Swapping residues in a minibinder against a DUF1311 protein

The target was a DUF1311 domain-containing protein from Gammaproteobacteria.

Target sequence: MAGHMCVTQKNKIADEQLNTEYKKAIKRTEEEETALRQNWPNTELVSLFRSSQRAWLKFRDVECEFIGISSTPSPWQGVQVEECKLRMTIERTEYFKSVHSG

Starting binder sequence: QSPISSFDRAQTLSDPKELLAFIDRQLEELEREPPAASPAAAREREFLRRILRELRAKVRALIAKGVTELTIKQEAELFDESDAEVREFERQ

Predicted structure:
Amino acid sequence: MAGHMCVTQKNKIADEQLNTEYKKAIKRTEEEETALRQNWPNTELVSLFRSSQRAWLKFRDVECEFIGISSTPSPWQGVQVEECKLRMTIERTEYFKSVHSG
Amino acid sequence: QSPISSFDRAQTLSDPKELLAFIDRQLEELEREPPAASPAAAREREFLRRILRELRAKVRALIAKGVTELTIKQEAELFDESDAEVREFERQ
């Protein structure tokens, strides 16, 4: 039977989209790093980009936990955390699509 | 070249099989190196060997699960703790 897509399933789909666009952004960043290294051979753009995204992931998880706890306590607190993660994941995915340099 | 630079370079790889091959090469090079010139160099070599062996185990587990390209979450699971350890070691 068809059922409602719960927030957990929406997050799974959003995470897949995030990583699809992340891979594309890495490719663009690799190309830019290669071009920059022609004149600046010590350029570390890809490494910095990957580090930045890991920092963002940690920020998302901590920020959404903060929002969940600081909301009025309720049996829906876990849903609020997941909705926060969904919003931030979708926003980050759109950021990746709009960043031409990676 | 600092031995710790091998860990930094590992962080640029997305393909677990390529990453594993890189880690294996680095561990072989550490085994072939002449005796360390100082106690500090010996500590650094042993530290890097430990970090690379831990990373190798995690990468092998991902390959066994069929992962062919790391996600952001998988990169964090592989590298965040080790990266913090390496940065702390460098600070000393």
């Amino acid at each position: 039977m068809a059922g409602h897509m719960c927030v957990t399933q929406k997050n799974k789909i959003a995470d897949e989209q995030l990583n699809t666009e992340y891979k594309k952004a890495i490719k663009r960043t690799e190309e830019e790093e290669t071009a920059l290294r022609q004149n600046w051979p010590n350029t570390e753009l890809v490494s910095l980009f990957r580090s930045s995204q890991r920092a963002w992931l940690k920020f998302r998880d901590v920020e959404c936990e903060f929002i969940g706890i600081s909301s009025t306590p309720s049996p829906w607190q876990g849903v609020q955390v997941e909705e926060c993660k969904l919003r931030m994941t979708i926003e980050r995915t759109e950021y990746f699509k709009s960043v031409h340099s990676g | 070249q600092s031995p710790i630079s091998s860990f930094d370079r590992a962080q640029t790889l997305s393909d677990p099989k390529e990453l594993l091959a890189f880690i294996d090469r680095q561990l072989e090079e550490l085994e072939r190196e002449p005796p360390a010139a100082s106690p500090a160099a010996a500590r650094e070599r042993e530290f890097l060997r430990r970090i690379l062996r831990e990373l190798r185990a995690k990468v092998r587990a991902l390959i066994a699960k069929g992962v062919t390209e790391l996600t952001i979450k998988q990169e964090a699971e592989l590298f965040d703790e080790s990266d913090a350890e390496v940065r702390e070691f460098e600070r000393q």

All structures and changes in binding described here were predicted by computer, and none was measured in the lab.

The first candidate carried L13Q/E75A. Binder L13, in a loop, only grazed target R50, whereas E75, on helix 4, hydrogen-bonded to target Y22, lay against Y22 and R54, and formed a salt bridge with R50. Predicted affinity decreased, and the binder could no longer be placed reliably on the target. Losing the glutamate's interactions seemed the likelier cause, though the two swaps were not separated.

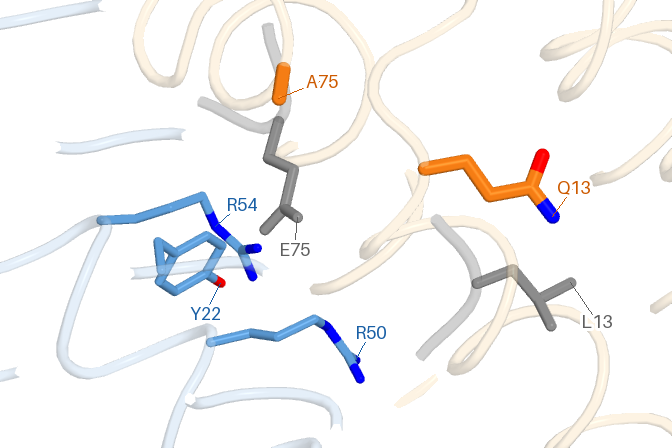
E75A and L13Q near target Y22, R50 and R54, with old side chains in gray, new ones in orange and target residues in blue. In every panel, a dashed line is a polar contact in that particular model; the discussion ignores those that don't recur across predictions.

Next came A76I on helix 4, where the alanine lightly touched target R54 and L57. This candidate ranked worse and gave no dependable binding pose. A bulkier side chain may not have fitted between the helices, and isoleucine also favors a helix less than alanine does.

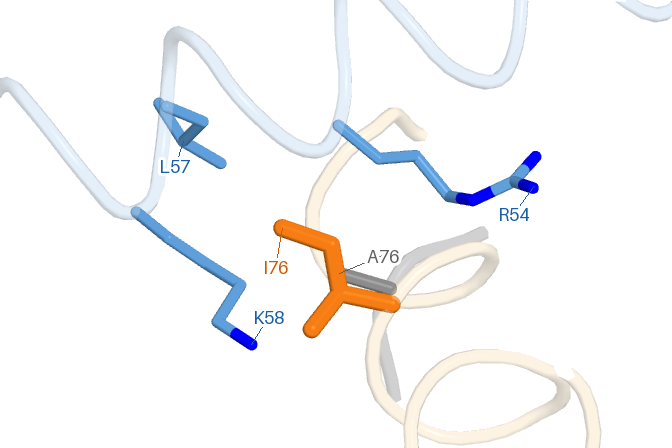
A76I beside target R54, L57 and K58.

E69Q/D80E changed two acidic binder residues. E69, in the loop before helix 4, rested on target K23 and formed a salt bridge with it, while D80, on helix 4, paired with target R54. Predicted affinity fell, and the binder's placement became uncertain. One swap removed a charge and the other lengthened a charged side chain, but their effects could not be told apart.

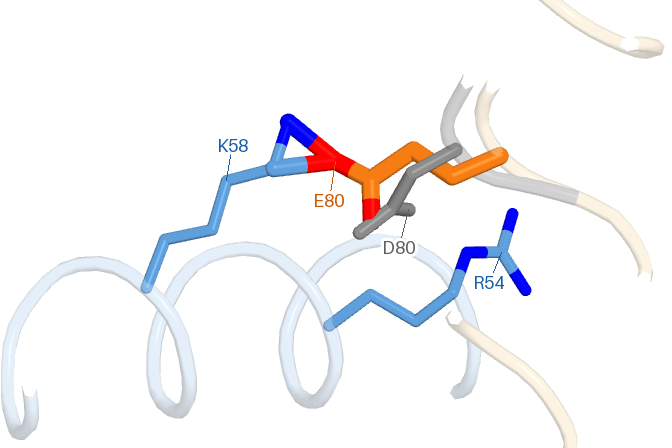
D80E beside target R54 and K58.

In S6A/L13F/F79Y, binder S6 on helix 1 had no consistent contact with the target, L13 brushed target R50, and F79 on helix 4 brushed target R54. The combination ranked worse, with no trustworthy pose. Such marginal contacts offered little explanation for the loss.

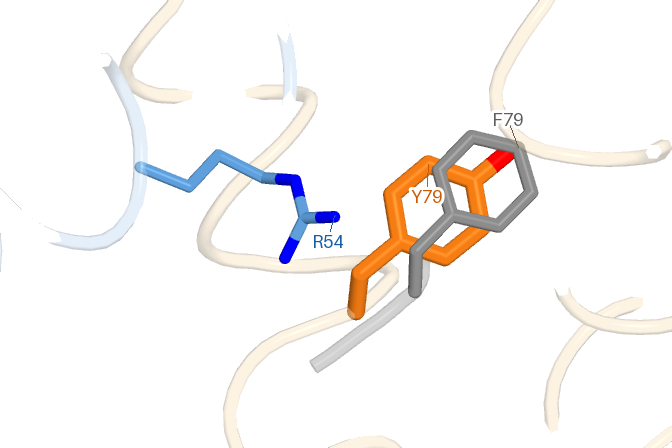
F79Y beside target R54.

I4L/T12G/I72W involved both helix 1 and helix 4. Binder I4 made no regular target contact, and T12 sat against target S47 with a backbone hydrogen bond to R50. I72 nestled among target L18, Y22, Q53, L57 and F96, its backbone hydrogen-bonded to N19. Predicted affinity decreased, and no convincing complex emerged. Tryptophan may have been too large for that site, or glycine may have loosened helix 1.

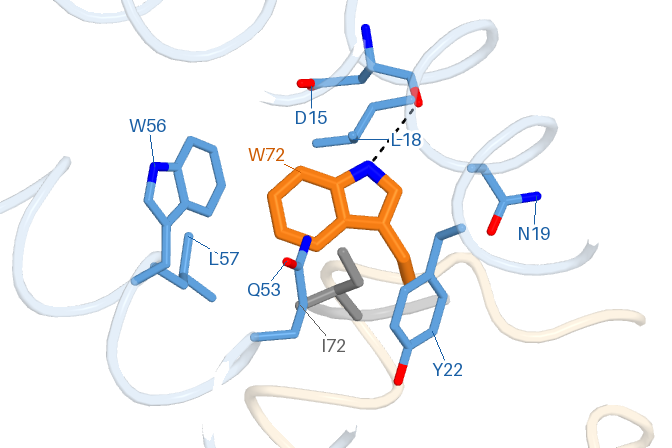
I72W among target D15, L18, N19, Y22, Q53, W56 and L57.

D80R reversed the charge of the aspartate that formed a salt bridge with target R54. It ranked worse and left the pose unresolved. An arginine here would face target R54 and the nearby K58, so repulsion between positive charges was a plausible reason.

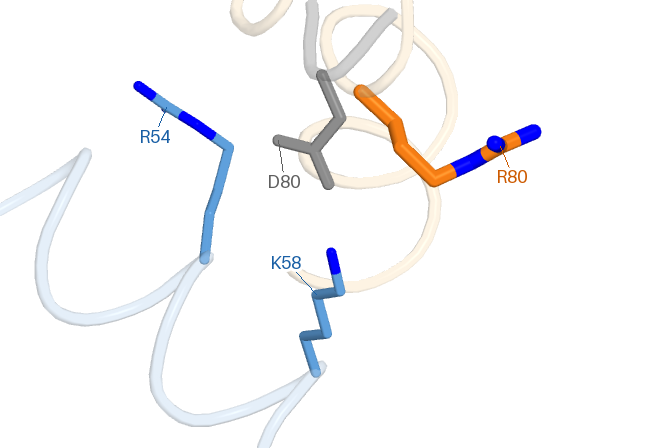
D80R beside target R54 and K58.

E69V put a small hydrophobic residue in place of the loop glutamate paired with target K23. Predicted affinity was essentially unchanged, and the starting sequence remained the working design. The valine still lay against K23, which suggested that this salt bridge was dispensable, perhaps because contact with the lysine's aliphatic stem compensated.

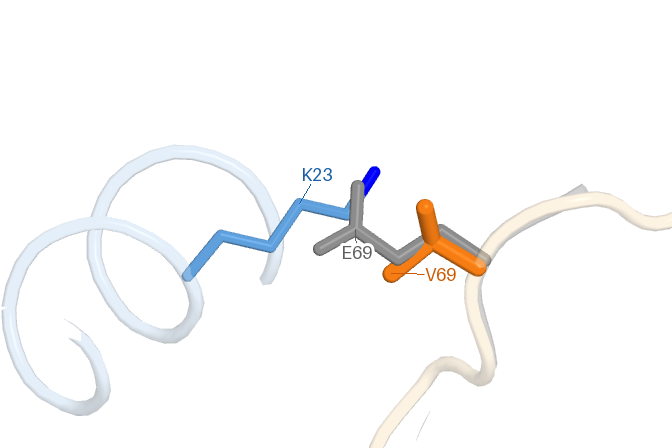
E69V beside target K23.

Q11S/E69Y/E75M/A76W altered four binder positions. Q11, on helix 1, hydrogen-bonded to target R54, E69 paired with K23, E75 engaged Y22, R50 and R54, and A76 lay just within reach of R54 and L57. The candidate ranked worse, and its docking was unreliable. No single swap could be blamed, although removing the charge at 75 and enlarging 76 both echoed earlier losses.

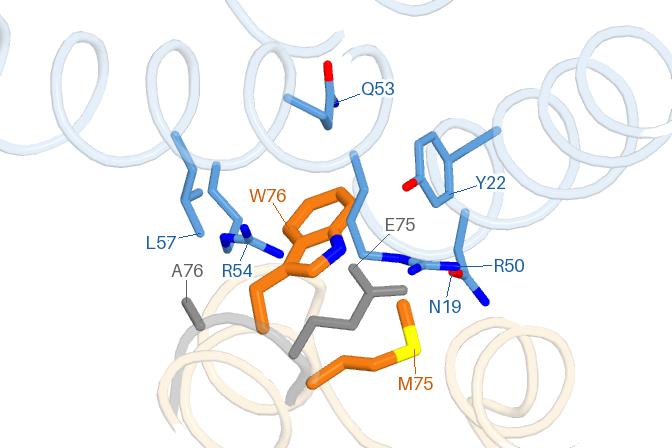
E75M and A76W near target N19, Y22, R50, Q53, R54 and L57.

I72F on its own replaced the isoleucine seated among target L18, Y22, Q53, L57 and F96. Predicted affinity increased, and this became the working design. The phenylalanine kept the backbone hydrogen bond to target N19 and now also packed against that residue, while giving up F96. Next door, binder K73 gained a salt bridge with target D15 but came near the like-charged target R60, and binder E75 stopped resting on R54. The broad, flat ring probably filled this partly hydrophobic site more fully.

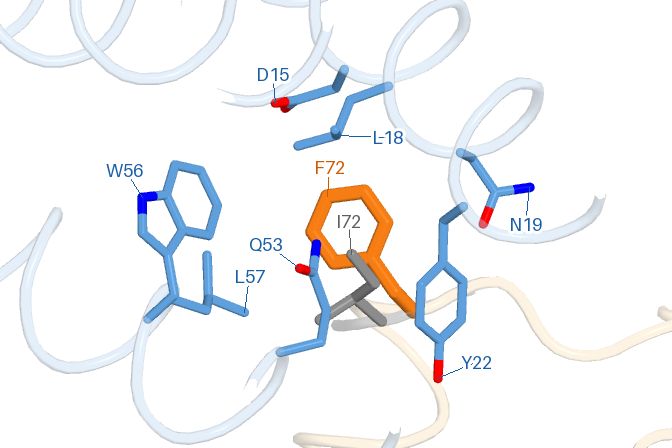
I72F among target D15, L18, N19, Y22, Q53, W56 and L57.

D8N/S14D followed. Binder D8, on helix 1, had no persistent target contact, and S14, in the loop after it, hydrogen-bonded to target R50. The pair ranked better and was carried forward. D14 formed salt bridges with both target K23 and R50, while N8 lightly touched target E44 and S47. In effect, a negative charge had moved from near a glutamate to between two basic residues, and either half of that move could have helped.

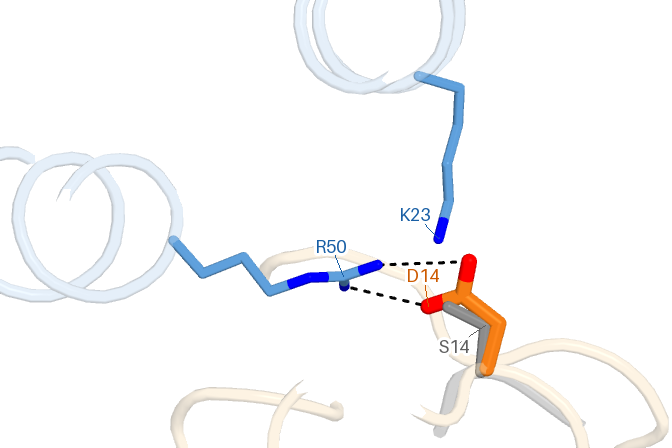
S14D beside target K23 and R50.

F72T put a small polar side chain where the ring contacted target L18, N19, Y22, Q53 and L57. Predicted affinity dropped sharply. The threonine reached only Q53, R54 and L57, and the backbone hydrogen bond to N19 disappeared. Binder L70 lost its backbone hydrogen bond to target K23, T71 its contact with N19, and K73 its salt bridge with D15. New contacts from binder N8 and T12 to target E44 and V46 did not compensate. The ring appeared to hold this whole stretch of the binder in place.

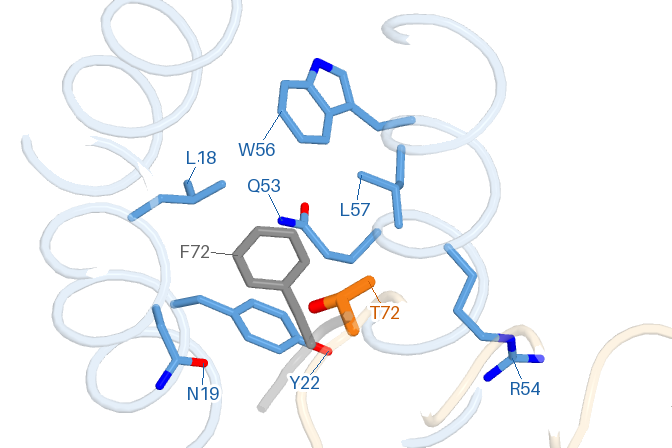
F72T among target L18, N19, Y22, Q53, R54, W56 and L57.

E69Y/F72I replaced the loop glutamate, by then simply resting on target K23, and returned the ring beside target Y22 and L57 to isoleucine. It ranked worse than the working design. Y69 still lay on K23, I72 recovered target F96, and binder E75 gained packing and a salt bridge with target R54. However, binder D14 and L70 lost their bonds to K23, and K73 lost its bridge to D15. This fitted a preference for phenylalanine, though the tyrosine may have contributed.

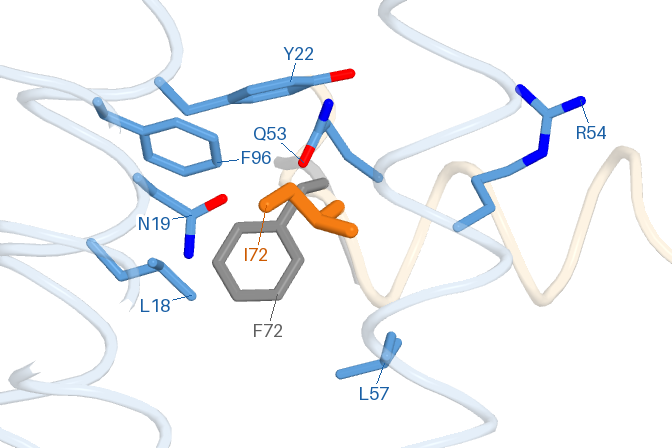
F72I among target L18, N19, Y22, Q53, R54, L57 and F96.

Q11S/E69D shortened two binder side chains, the glutamine hydrogen-bonded to target R54 and the glutamate lying on target K23. Predicted affinity rose, and both swaps entered the working design. D69 formed a salt bridge with K23, while S11 only skimmed target S47, R50 and R54. Binder N8 gained a hydrogen bond to target E44, T12 reached V46, and F72 reached D15, although E75 lost a salt bridge with K23 and D80 eased away from K58. The shorter residues may together have let the binder settle closer.

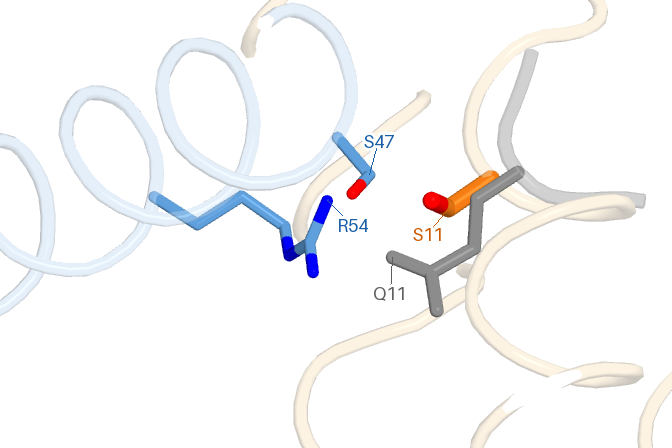
Q11S beside target S47 and R54.

F47L changed a residue on binder helix 3 that had no regular contact with the target. The ranking hardly moved, and the swap was not kept. The leucine also stayed clear of the interface, and the indirect changes were small, with binder T12 gaining contact with target R50 and F72 losing contact with D15.

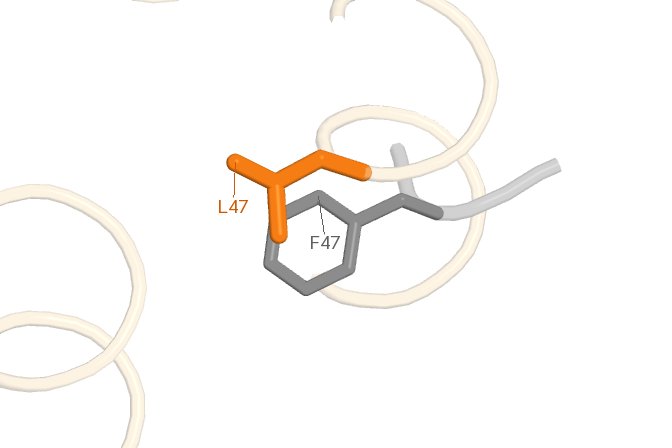
F47L, with no target residue close enough to be drawn.

In R53T/T71S, binder R53 on helix 3 was not engaged with the target, while T71, in the loop before helix 4, leaned on target N19. Predicted affinity stayed about level, so the working design stood. T53 made no lasting contact and S71 only grazed N19, suggesting that the threonine's methyl group contributed little.

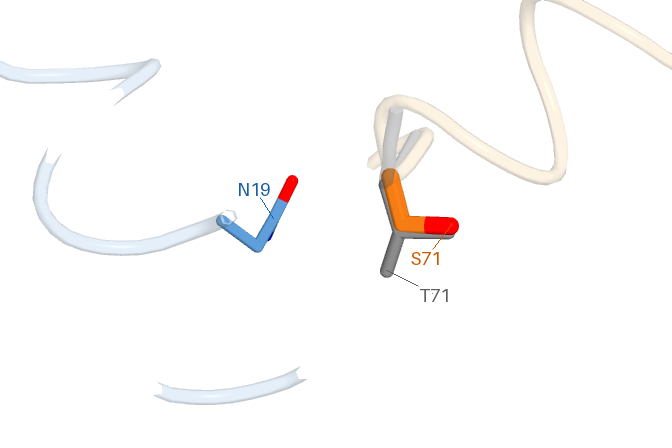
T71S beside target N19.

L55I/F72I combined a swap on binder helix 3, at a leucine with no consistent target contact, with replacement of the ring that now touched target D15, L18, N19, Y22, Q53 and L57. The candidate ranked worse. I72 kept the backbone hydrogen bond to N19 but packed against only Y22 and Q53, while binder T12 and E75 picked up contacts with target R50 and R54, respectively. The emptier site was the likely cause, although I55, still off the interface, could have affected the binder's fold.

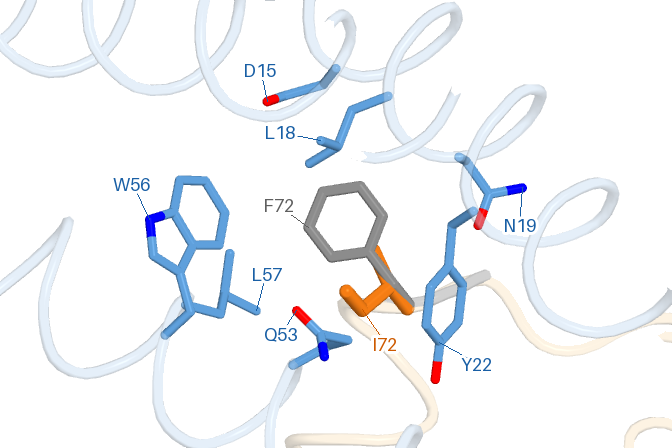
F72I among target D15, L18, N19, Y22, Q53, W56 and L57.

A40R/R60L/T71S/D80S came next. Binder A40 and R60, both on helix 3, had no sustained target contacts, T71 leaned on target N19, and D80 by now only brushed target R54 and K58. Predicted affinity increased, and all four swaps were carried forward. R40 and L60 remained off the interface, S71 grazed N19, and S80 grazed R54. These contacts did not explain the gain, but they indicated that position 80 no longer needed a negative charge.

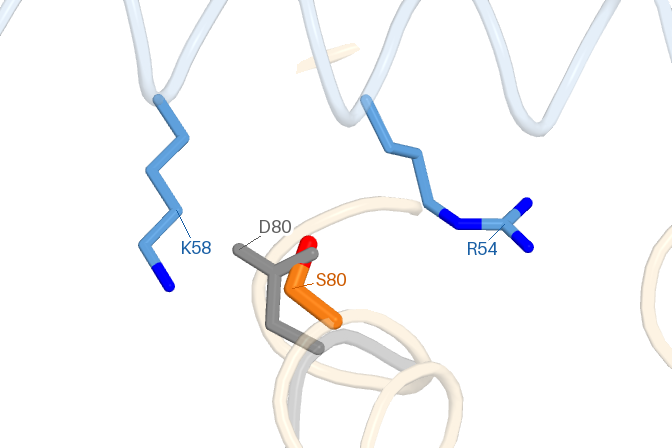
D80S beside target R54 and K58.

F7Y/F47L/A84E touched three binder helices. F7, on helix 1, made glancing contact with target R54, while F47 on helix 3 and A84 on helix 4 made no regular contact. This candidate ranked better and became the working design. E84 formed a salt bridge with target K58, whereas Y7 and L47 stayed off the target. Binder S5 also gained a hydrogen bond to target E44, and A76 packed against R54. The new charge pair was the most direct explanation, though it was never tested alone.

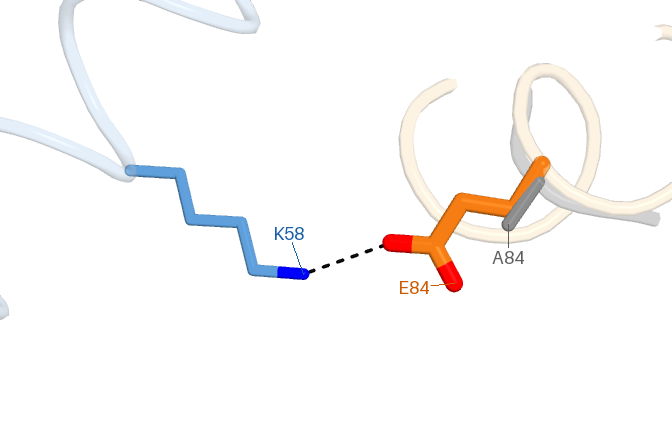
A84E beside target K58.

In N8D/L70Y, binder N8 lay against target E44 and S47 and hydrogen-bonded to E44, while loop residue L70 bonded to target K23 through its backbone. Predicted affinity decreased. Y70 preserved that backbone bond, but D8 kept only the contact with S47. Binder S5 also lost its hydrogen bond to E44, and A76 its packing against target R54. Repulsion between the aspartate and E44 was a likely reason, consistent with the earlier gain from D8N/S14D, though position 8 was never changed by itself.

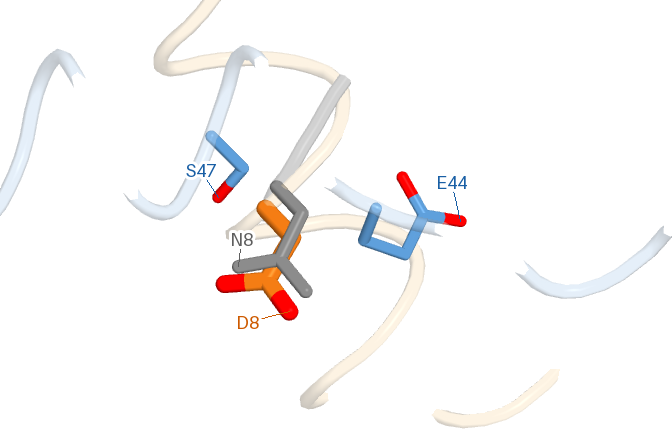
N8D beside target E44 and S47.

The best design overall was therefore the one completed by F7Y/F47L/A84E. It ranked far better than the start, with a confidently predicted interface, and carried F7Y/D8N/Q11S/S14D/A40R/F47L/R60L/E69D/T71S/I72F/D80S/A84E.

Final binder sequence: QSPISSYNRASTLDDPKELLAFIDRQLEELEREPPAASPRAARERELLRRILRELRAKVLALIAKGVTDLSFKQEAELFSESDEEVREFERQ

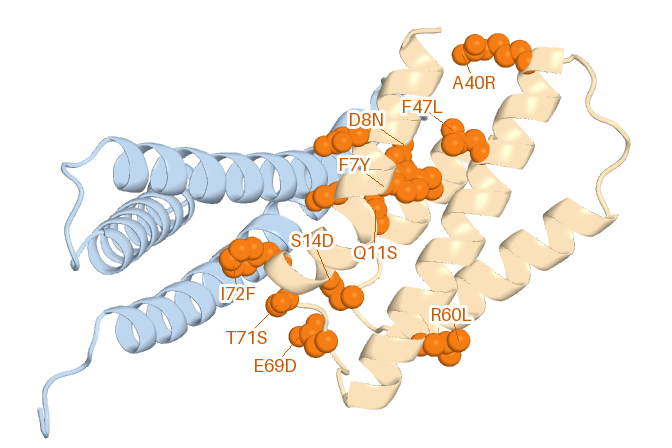
The whole final complex, with the target in pale blue, the binder in pale orange and side chains that differ from the start as orange spheres.

For this target, the predictions favored above all a phenylalanine at binder position 72, set against target D15, L18, N19, Y22, Q53 and L57, with its backbone bonded to N19. Isoleucine did less well and threonine far less well, while tryptophan appeared only in a combination that ranked worse. Around that anchor, the predictions favored acidic side chains facing the target's basic ones. Binder D14 paired with K23 and R50, D69 with K23, E75 with R50 and R54, D83 with R54, and E84 with K58. Of these, E75, which also bonded to target Y22, looked well worth preserving, while position 69 had tolerated valine.

Near the target's acidic residues the preference changed. Binder K73 paired with target D15, and neutral hydrogen-bonding residues, S5 and N8, suited target E44. Binder T12 supplied packing against target V46, S47 and R50, and F79 against R54, while serine sufficed at binder positions 11, 71 and 80. The predictions argued against a small polar residue at 72, extra bulk at 76, a positive charge at 80 and, less conclusively, removing the acid at 75 or placing one at 8.